Side-chain edits to a minibinder for a glucose PTS IIA component

A surface that mixes hydrophobic and charged groups poses a chemical problem: a binder must cover the former without stranding the latter away from water. The target here, the IIA component of a glucose-subfamily phosphotransferase system (PTS) from Actinomycetes, offers such a surface to an 82-residue minibinder. All structures and outcomes are computed, not measured.

Target sequence: MFGFNKTTIDLHAPFDGTVIPVNEVPDPVFAQAMVGDGFALIPDETSDVIEVCAPADGKLVKVFNTLHAFALVTPEGLEVLVHIGLDTVELKGEGFTALAAVGDSVMVGQPIIRVDAAALRGRGTQLTTPVVMTNKKQIGRMKVSAGPANSGAHACTVTMA

Starting binder sequence: MKPLTKKDKEYLEKTKETIEKWRKAPKKEKKKLFKEILLYLHRFYENRGENSKKLIYELYVIGGPDPEAAVNKIERLVKKLE

The binder meets the target mainly through its second and third helices. Each variant is built on, and compared with, the running best, initially the starting design. Edited residues always belong to the binder.

The first variant has glycine in place of Lys53, a third-helix residue that hydrogen-bonds to the backbone of target Ala33 and rests on Val35 and Gly36. It is predicted to perform better and becomes the running best. Gly53 only grazes target Met34, so new contacts do not explain the gain. Removing a positive charge near target Lys136 may help.

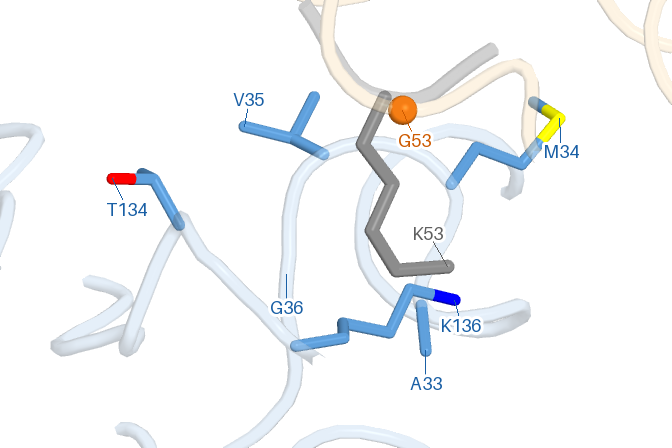
Glycine in place of Lys53 near target Ala33, Val35 and Lys136, with the old side chain gray, the new residue orange and target residues blue. Each close-up shows one of several predicted models, with close polar atoms joined by dashes; the discussion ignores those that don't recur across predictions.

The next variant combines arginine in place of Leu38, methionine in place of Arg43 and arginine in place of Tyr57. On the second helix, Leu38 brushes target Val29 and Met34, and Arg43 brushes Gln32. On the third, Tyr57 lies against target Val35, Phe64 and Leu81. Predicted affinity falls sharply, and the edits are dropped. No reliable binding pose emerges, so contacts cannot identify the cause.

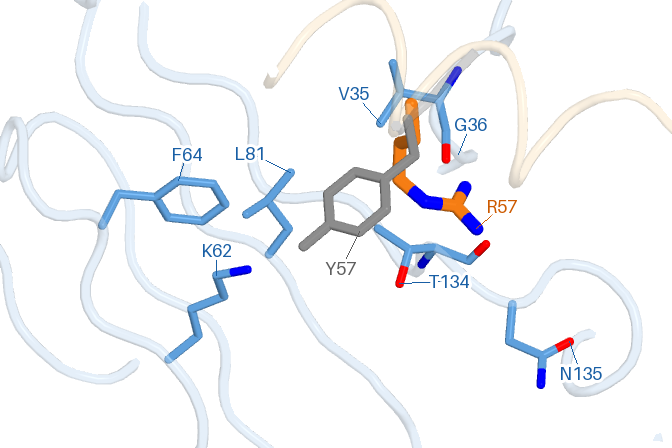
Arginine in place of Tyr57, overlaid on the earlier design's pose beside target Val35, Phe64 and Leu81.

Glutamine in place of Lys31 comes with phenylalanine in place of Leu38 and arginine in place of Tyr60. Lys31, on the second helix, forms salt bridges with target Asp87 and Glu90, while Leu38 makes only glancing contact. Tyr60, on the third, hydrogen-bonds to target Asp27 and covers Val29 and Phe30. The modelled binder grips more loosely and is set aside. Gln31 finds no steady partner, Phe38 skims target Met34, and Arg60 pairs with Asp27 and Asp87 but leaves Phe30. Lost aromatic packing may contribute, although no edit is isolated.

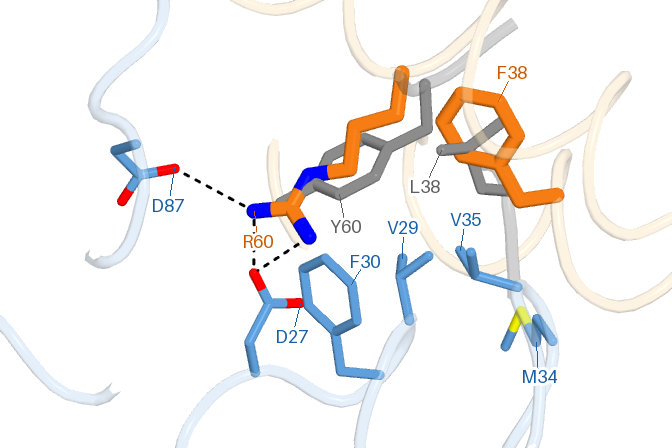
Arginine in place of Tyr60 and phenylalanine in place of Leu38, near target Asp27, Phe30, Met34 and Asp87.

Glutamate in place of Lys31 reverses the charge that pairs with target Asp87 and Glu90. Predicted recognition is poorer, so lysine stays. Glu31 sits close to both carboxylates, and repulsion is the likely cost.

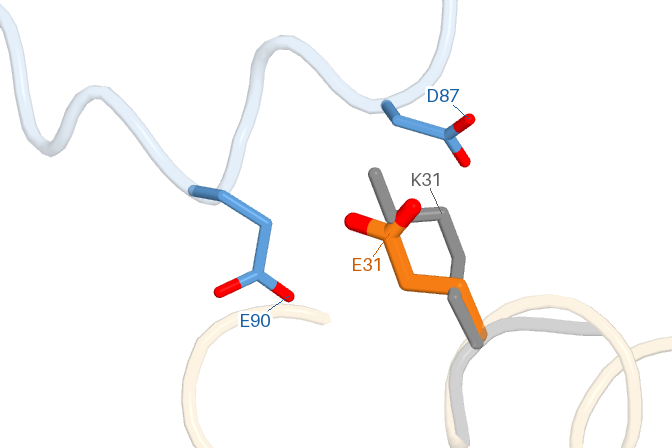
Glutamate in place of Lys31, facing target Asp87 and Glu90.

Tyrosine in place of Gly53 puts a ring where the binder scarcely reaches target Met34. In the modelled complex this variant seems no different as a binder, and glycine is retained. Tyr53 lies against target Met34, Val35, Gly36, Thr134 and Lys136. The position evidently has room for bulk, which suggests that the original lysine's drawback is not simply its size.

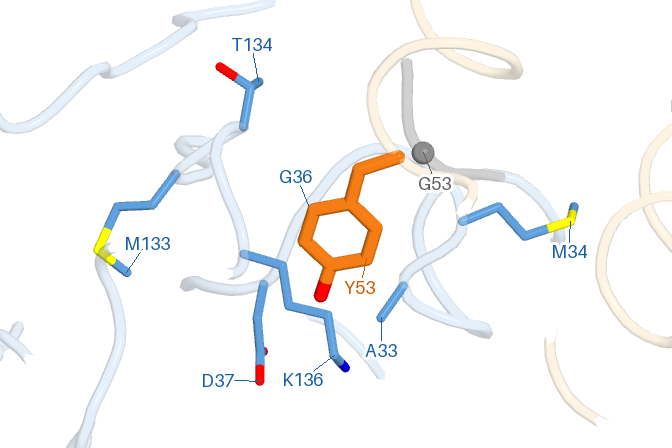
Tyrosine in place of Gly53, beside target Met34, Gly36, Thr134 and Lys136.

Arginine in place of Tyr57, now alone, replaces the ring on target Val35, Phe64 and Leu81. The variant is predicted to perform on par with the running best and is not adopted. Arg57 touches the same residues, probably through its hydrocarbon stretch. The earlier loss of the pose therefore seems to involve Arg38, Met43 or the combination of edits.

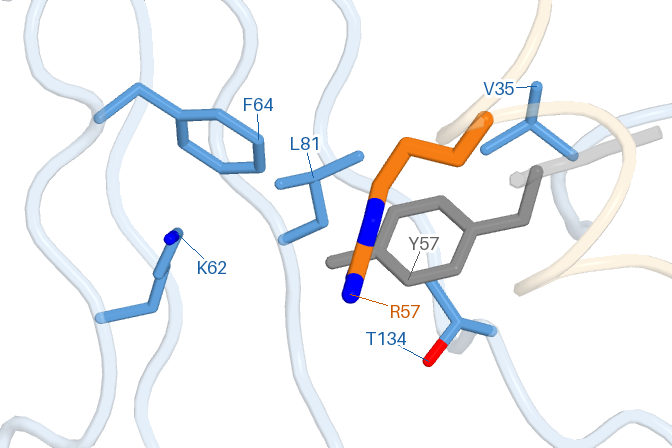
Arginine in place of Tyr57, against target Val35, Phe64 and Leu81.

With asparagine in place of Leu38, a polar group takes over the slight contact with target Val29 and Met34. Predicted affinity stays about level, and leucine remains. Asn38 still grazes target Met34, but the pose shifts: binder Asn51 gains backbone hydrogen bonds to target Thr134 and Lys136, while binder Lys31 loses its salt bridges. These changes may offset each other.

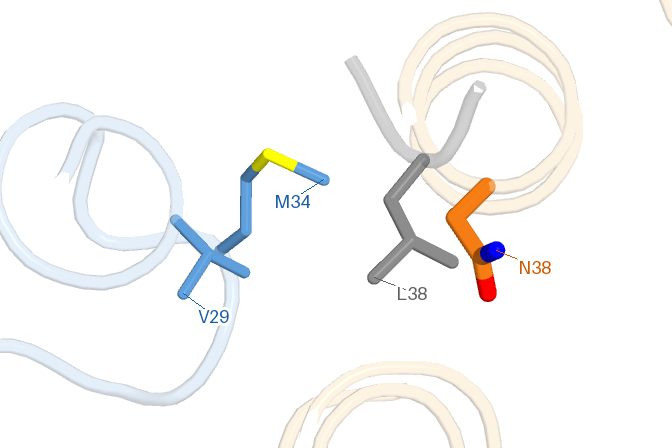
Asparagine in place of Leu38, near target Val29 and Met34.

Histidine in place of Tyr57 sets a smaller ring on target Val35, Phe64 and Leu81. The binder is expected to grip more tightly, and this becomes the running best. His57 keeps that packing and adds a hydrogen bond to target His83, a plausible advantage over both tyrosine and arginine. Binder loop residues Gly49 and Asn51 also engage target Lys137, Thr134 and Asn135, although the same contacts appear in the less favored Arg60 combination.

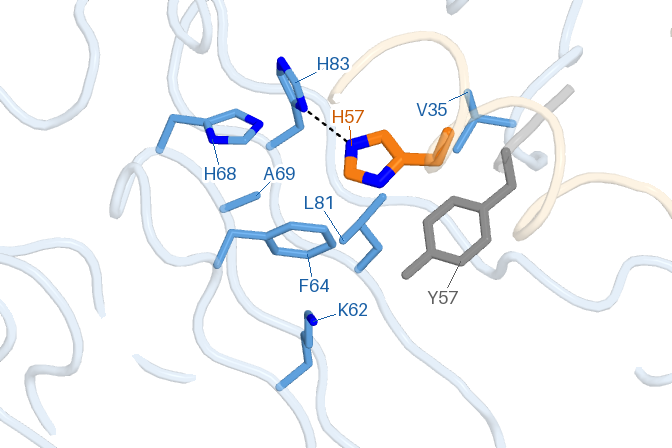
Histidine in place of Tyr57, among target Val35, Phe64, Leu81 and His83.

Tyrosine in place of Arg43, isoleucine in place of Gly53 and tryptophan in place of Val61 follow together. Arg43 now hydrogen-bonds to target Gln32, Gly53 skims Met34, Val35 and Thr134, and third-helix Val61 rests on Phe64 and Val89. Modelled recognition is poorer, and the set is discarded. Tyr43 hardly reaches target Gln32, Ile53 meets Val35, Thr134 and Lys136, and Trp61 keeps its packing while hydrogen-bonding to Thr66. The newly gained loop contacts disappear, perhaps because the added bulk reseats the binder.

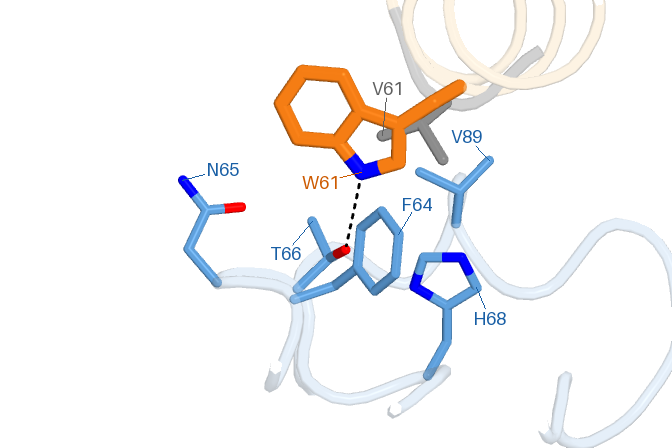
Tryptophan in place of Val61, near target Phe64, Thr66 and Val89.

Another variant carries tyrosine in place of Leu39 on the second helix, with leucine in place of both Lys54 and Pro65 on the third. Leu39 touches target Met34, Lys54 pairs with Glu79, and Pro65 just reaches Val89 and Lys92. The modelled variant appears to be a stronger binder, and all three edits carry forward. Tyr39 spans target Gln32 and Met34, Leu54 trades the salt bridge for contact with Thr134, and Leu65 settles on Val89 and Lys92. Broader packing may account for the gain, and leucine generally suits a helix better than proline, but individual contributions are unresolved.

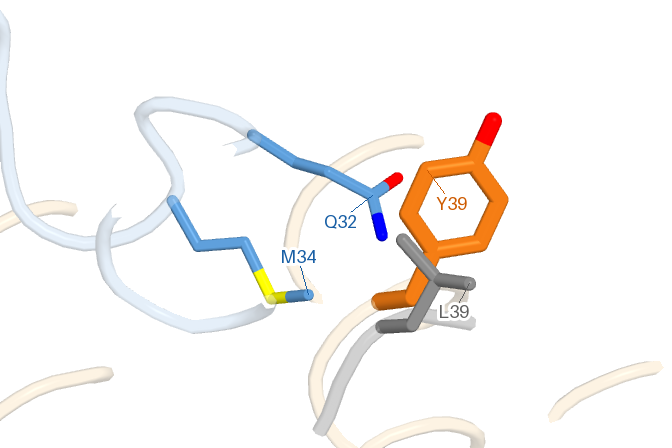
Tyrosine in place of Leu39, beside target Gln32 and Met34.

Tyrosine in place of Lys35 replaces a second-helix residue that pairs with target Asp27 and lies on Pro28 and Val29. Predicted performance matches the running best, which stands. Tyr35 keeps the packing without the salt bridge, suggesting that the charge is dispensable here.

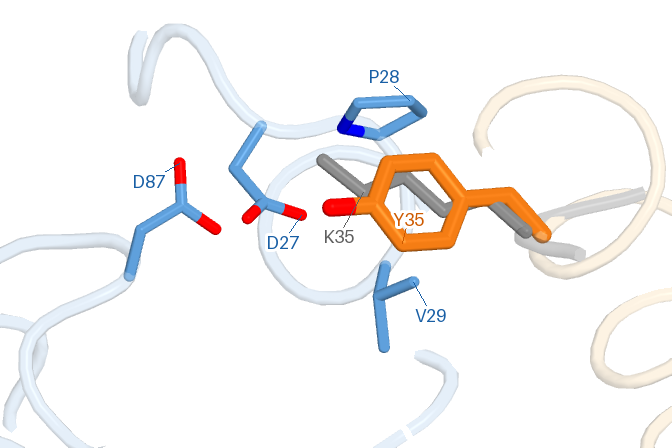
Tyrosine in place of Lys35, next to target Asp27, Pro28 and Val29.

On the third helix, leucine in place of Ile56 joins phenylalanine in place of Val61 and arginine in place of Gly64. Ile56 rests on target Met34, Val61 on Phe64 and His68, and Gly64 lightly meets Val89 and Glu90. Affinity is predicted to drop steeply, and none is kept. Leu56 nearly loses target Met34, whereas Phe61 adds Val89 and Arg64 forms salt bridges with Asp87 and Glu90. The added contacts do not explain the outcome, though crowding along the helix might.

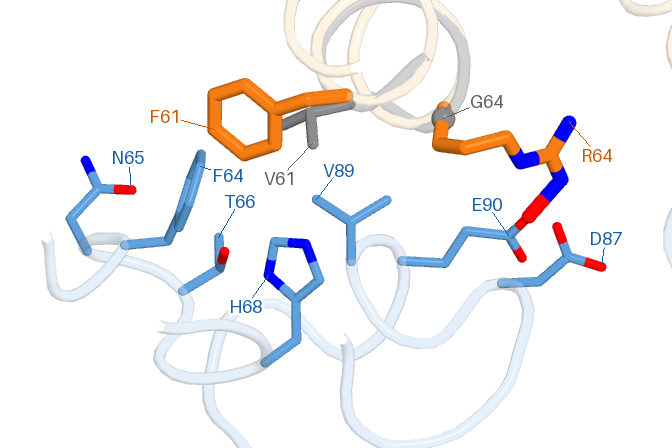
Phenylalanine in place of Val61 and arginine in place of Gly64, near target Phe64, Asp87, Val89 and Glu90.

Isoleucine in place of Tyr39 accompanies lysine in place of Tyr60 and asparagine in place of Gly64. Tyr39 covers target Gln32 and Met34, and Gly64 brushes Val89 and Glu90. Tyr60 hydrogen-bonds to target Asp27 and Asp87 and lies against Val29, Phe30 and His83. The modelled grip is far looser, so the running best is unchanged. Ile39 keeps both partners, Lys60 pairs with both aspartates but leaves target His83, and Asn64 hydrogen-bonds to Asp87. Binder His57 loses its bond to target His83, and binder Val61 leaves target Phe64 and His68. Disruption of this central patch probably outweighs the new polar contacts.

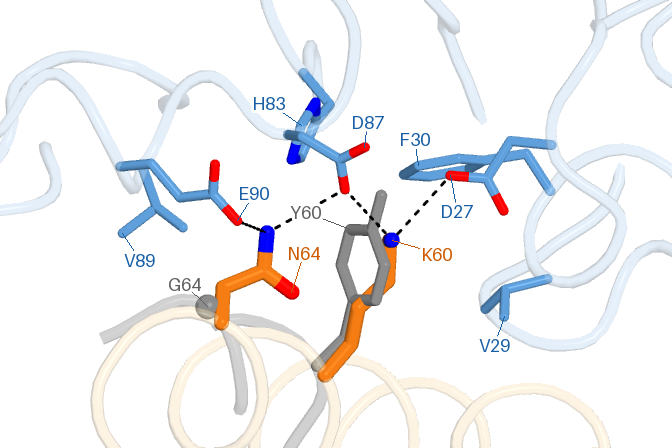
Lysine in place of Tyr60 and asparagine in place of Gly64, near target Asp27, Phe30, His83 and Asp87.

Histidine in place of Tyr39 is paired with arginine in place of Gly53 and isoleucine in place of Leu65. The outgoing residues, respectively, cover target Gln32 and Met34, skim the surface around Val35, and rest on Val89 and Lys92. Predicted recognition is much poorer, and the edits are dropped. His39 hydrogen-bonds to target Gln32, Ile65 loses Lys92, and Arg53 bonds to the Met133 backbone while lying against Lys136. The bond from binder His57 to target His83 again disappears, as do some loop contacts. Positive charge at position 53 may once more be a burden, but it is not isolated here.

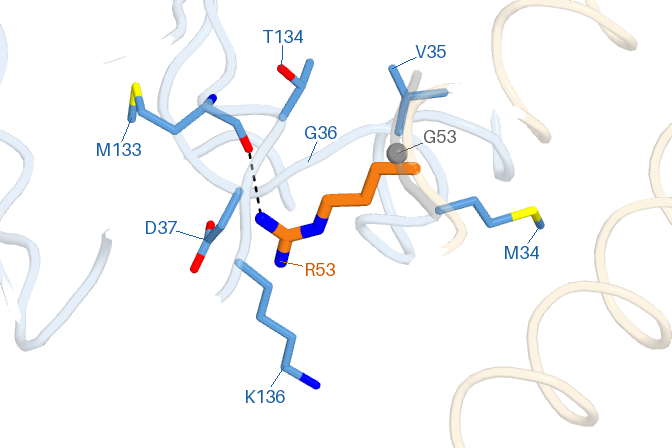
Arginine in place of Gly53, near target Val35, Met133, Thr134 and Lys136.

Isoleucine in place of Lys35 alters the residue that links target Asp27, Pro28 and Val29. The modelled variant seems about equal as a binder, and lysine is retained. Like tyrosine, Ile35 keeps target Pro28 and Val29 while giving up the salt bridge, so nonpolar contact appears sufficient.

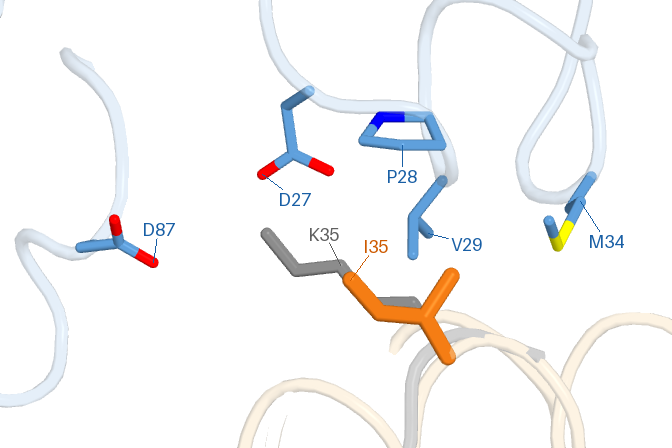
Isoleucine in place of Lys35, beside target Asp27, Pro28 and Val29.

The best design overall carries Tyr39, Gly53, Leu54, His57 and Leu65. It is predicted to bind far better than the starting design, with a confidently modelled interface.

Final binder sequence: MKPLTKKDKEYLEKTKETIEKWRKAPKKEKKKLFKEILYYLHRFYENRGENSGLLIHELYVIGGLDPEAAVNKIERLVKKLE

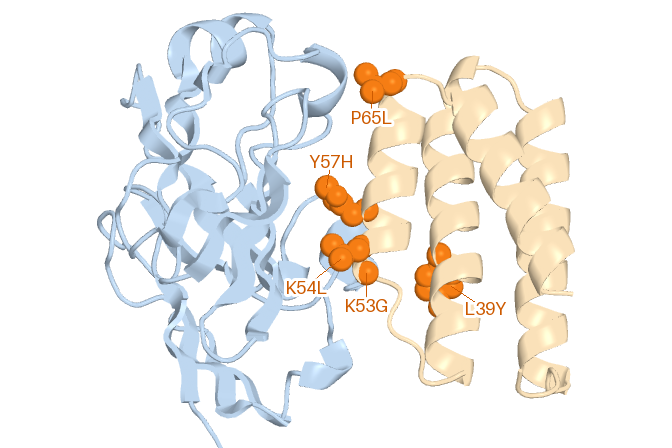
The final complex, with the target pale blue, the binder pale orange and side chains that differ from the start as orange spheres.

The predictions favor a third helix that covers the target's hydrophobic patch while meeting its polar groups. Binder position 57 does best with histidine, which lies on target Val35, Phe64 and Leu81 and hydrogen-bonds to His83. Binder Tyr60 similarly covers target Val29 and Phe30 while bonding to Asp27 and Asp87. Around them, the favored binder sets Tyr39, His42 and Ile56 on target Met34, Leu54 on target Thr134, Val61 on target Phe64, and Leu65 on target Val89. Binder position 35 accepts lysine, tyrosine or isoleucine over target Pro28 and Val29, and position 53 takes glycine or tyrosine.

The predictions disfavor an acid at binder position 31, where lysine complements target Asp87 and Glu90, and lysine at position 53. Basic residues at 60, aromatics at 61 and replacements for Gly64 also warrant caution, although they appear only in combinations. Extra contacts and salt bridges alone do not ensure better predicted binding to this target.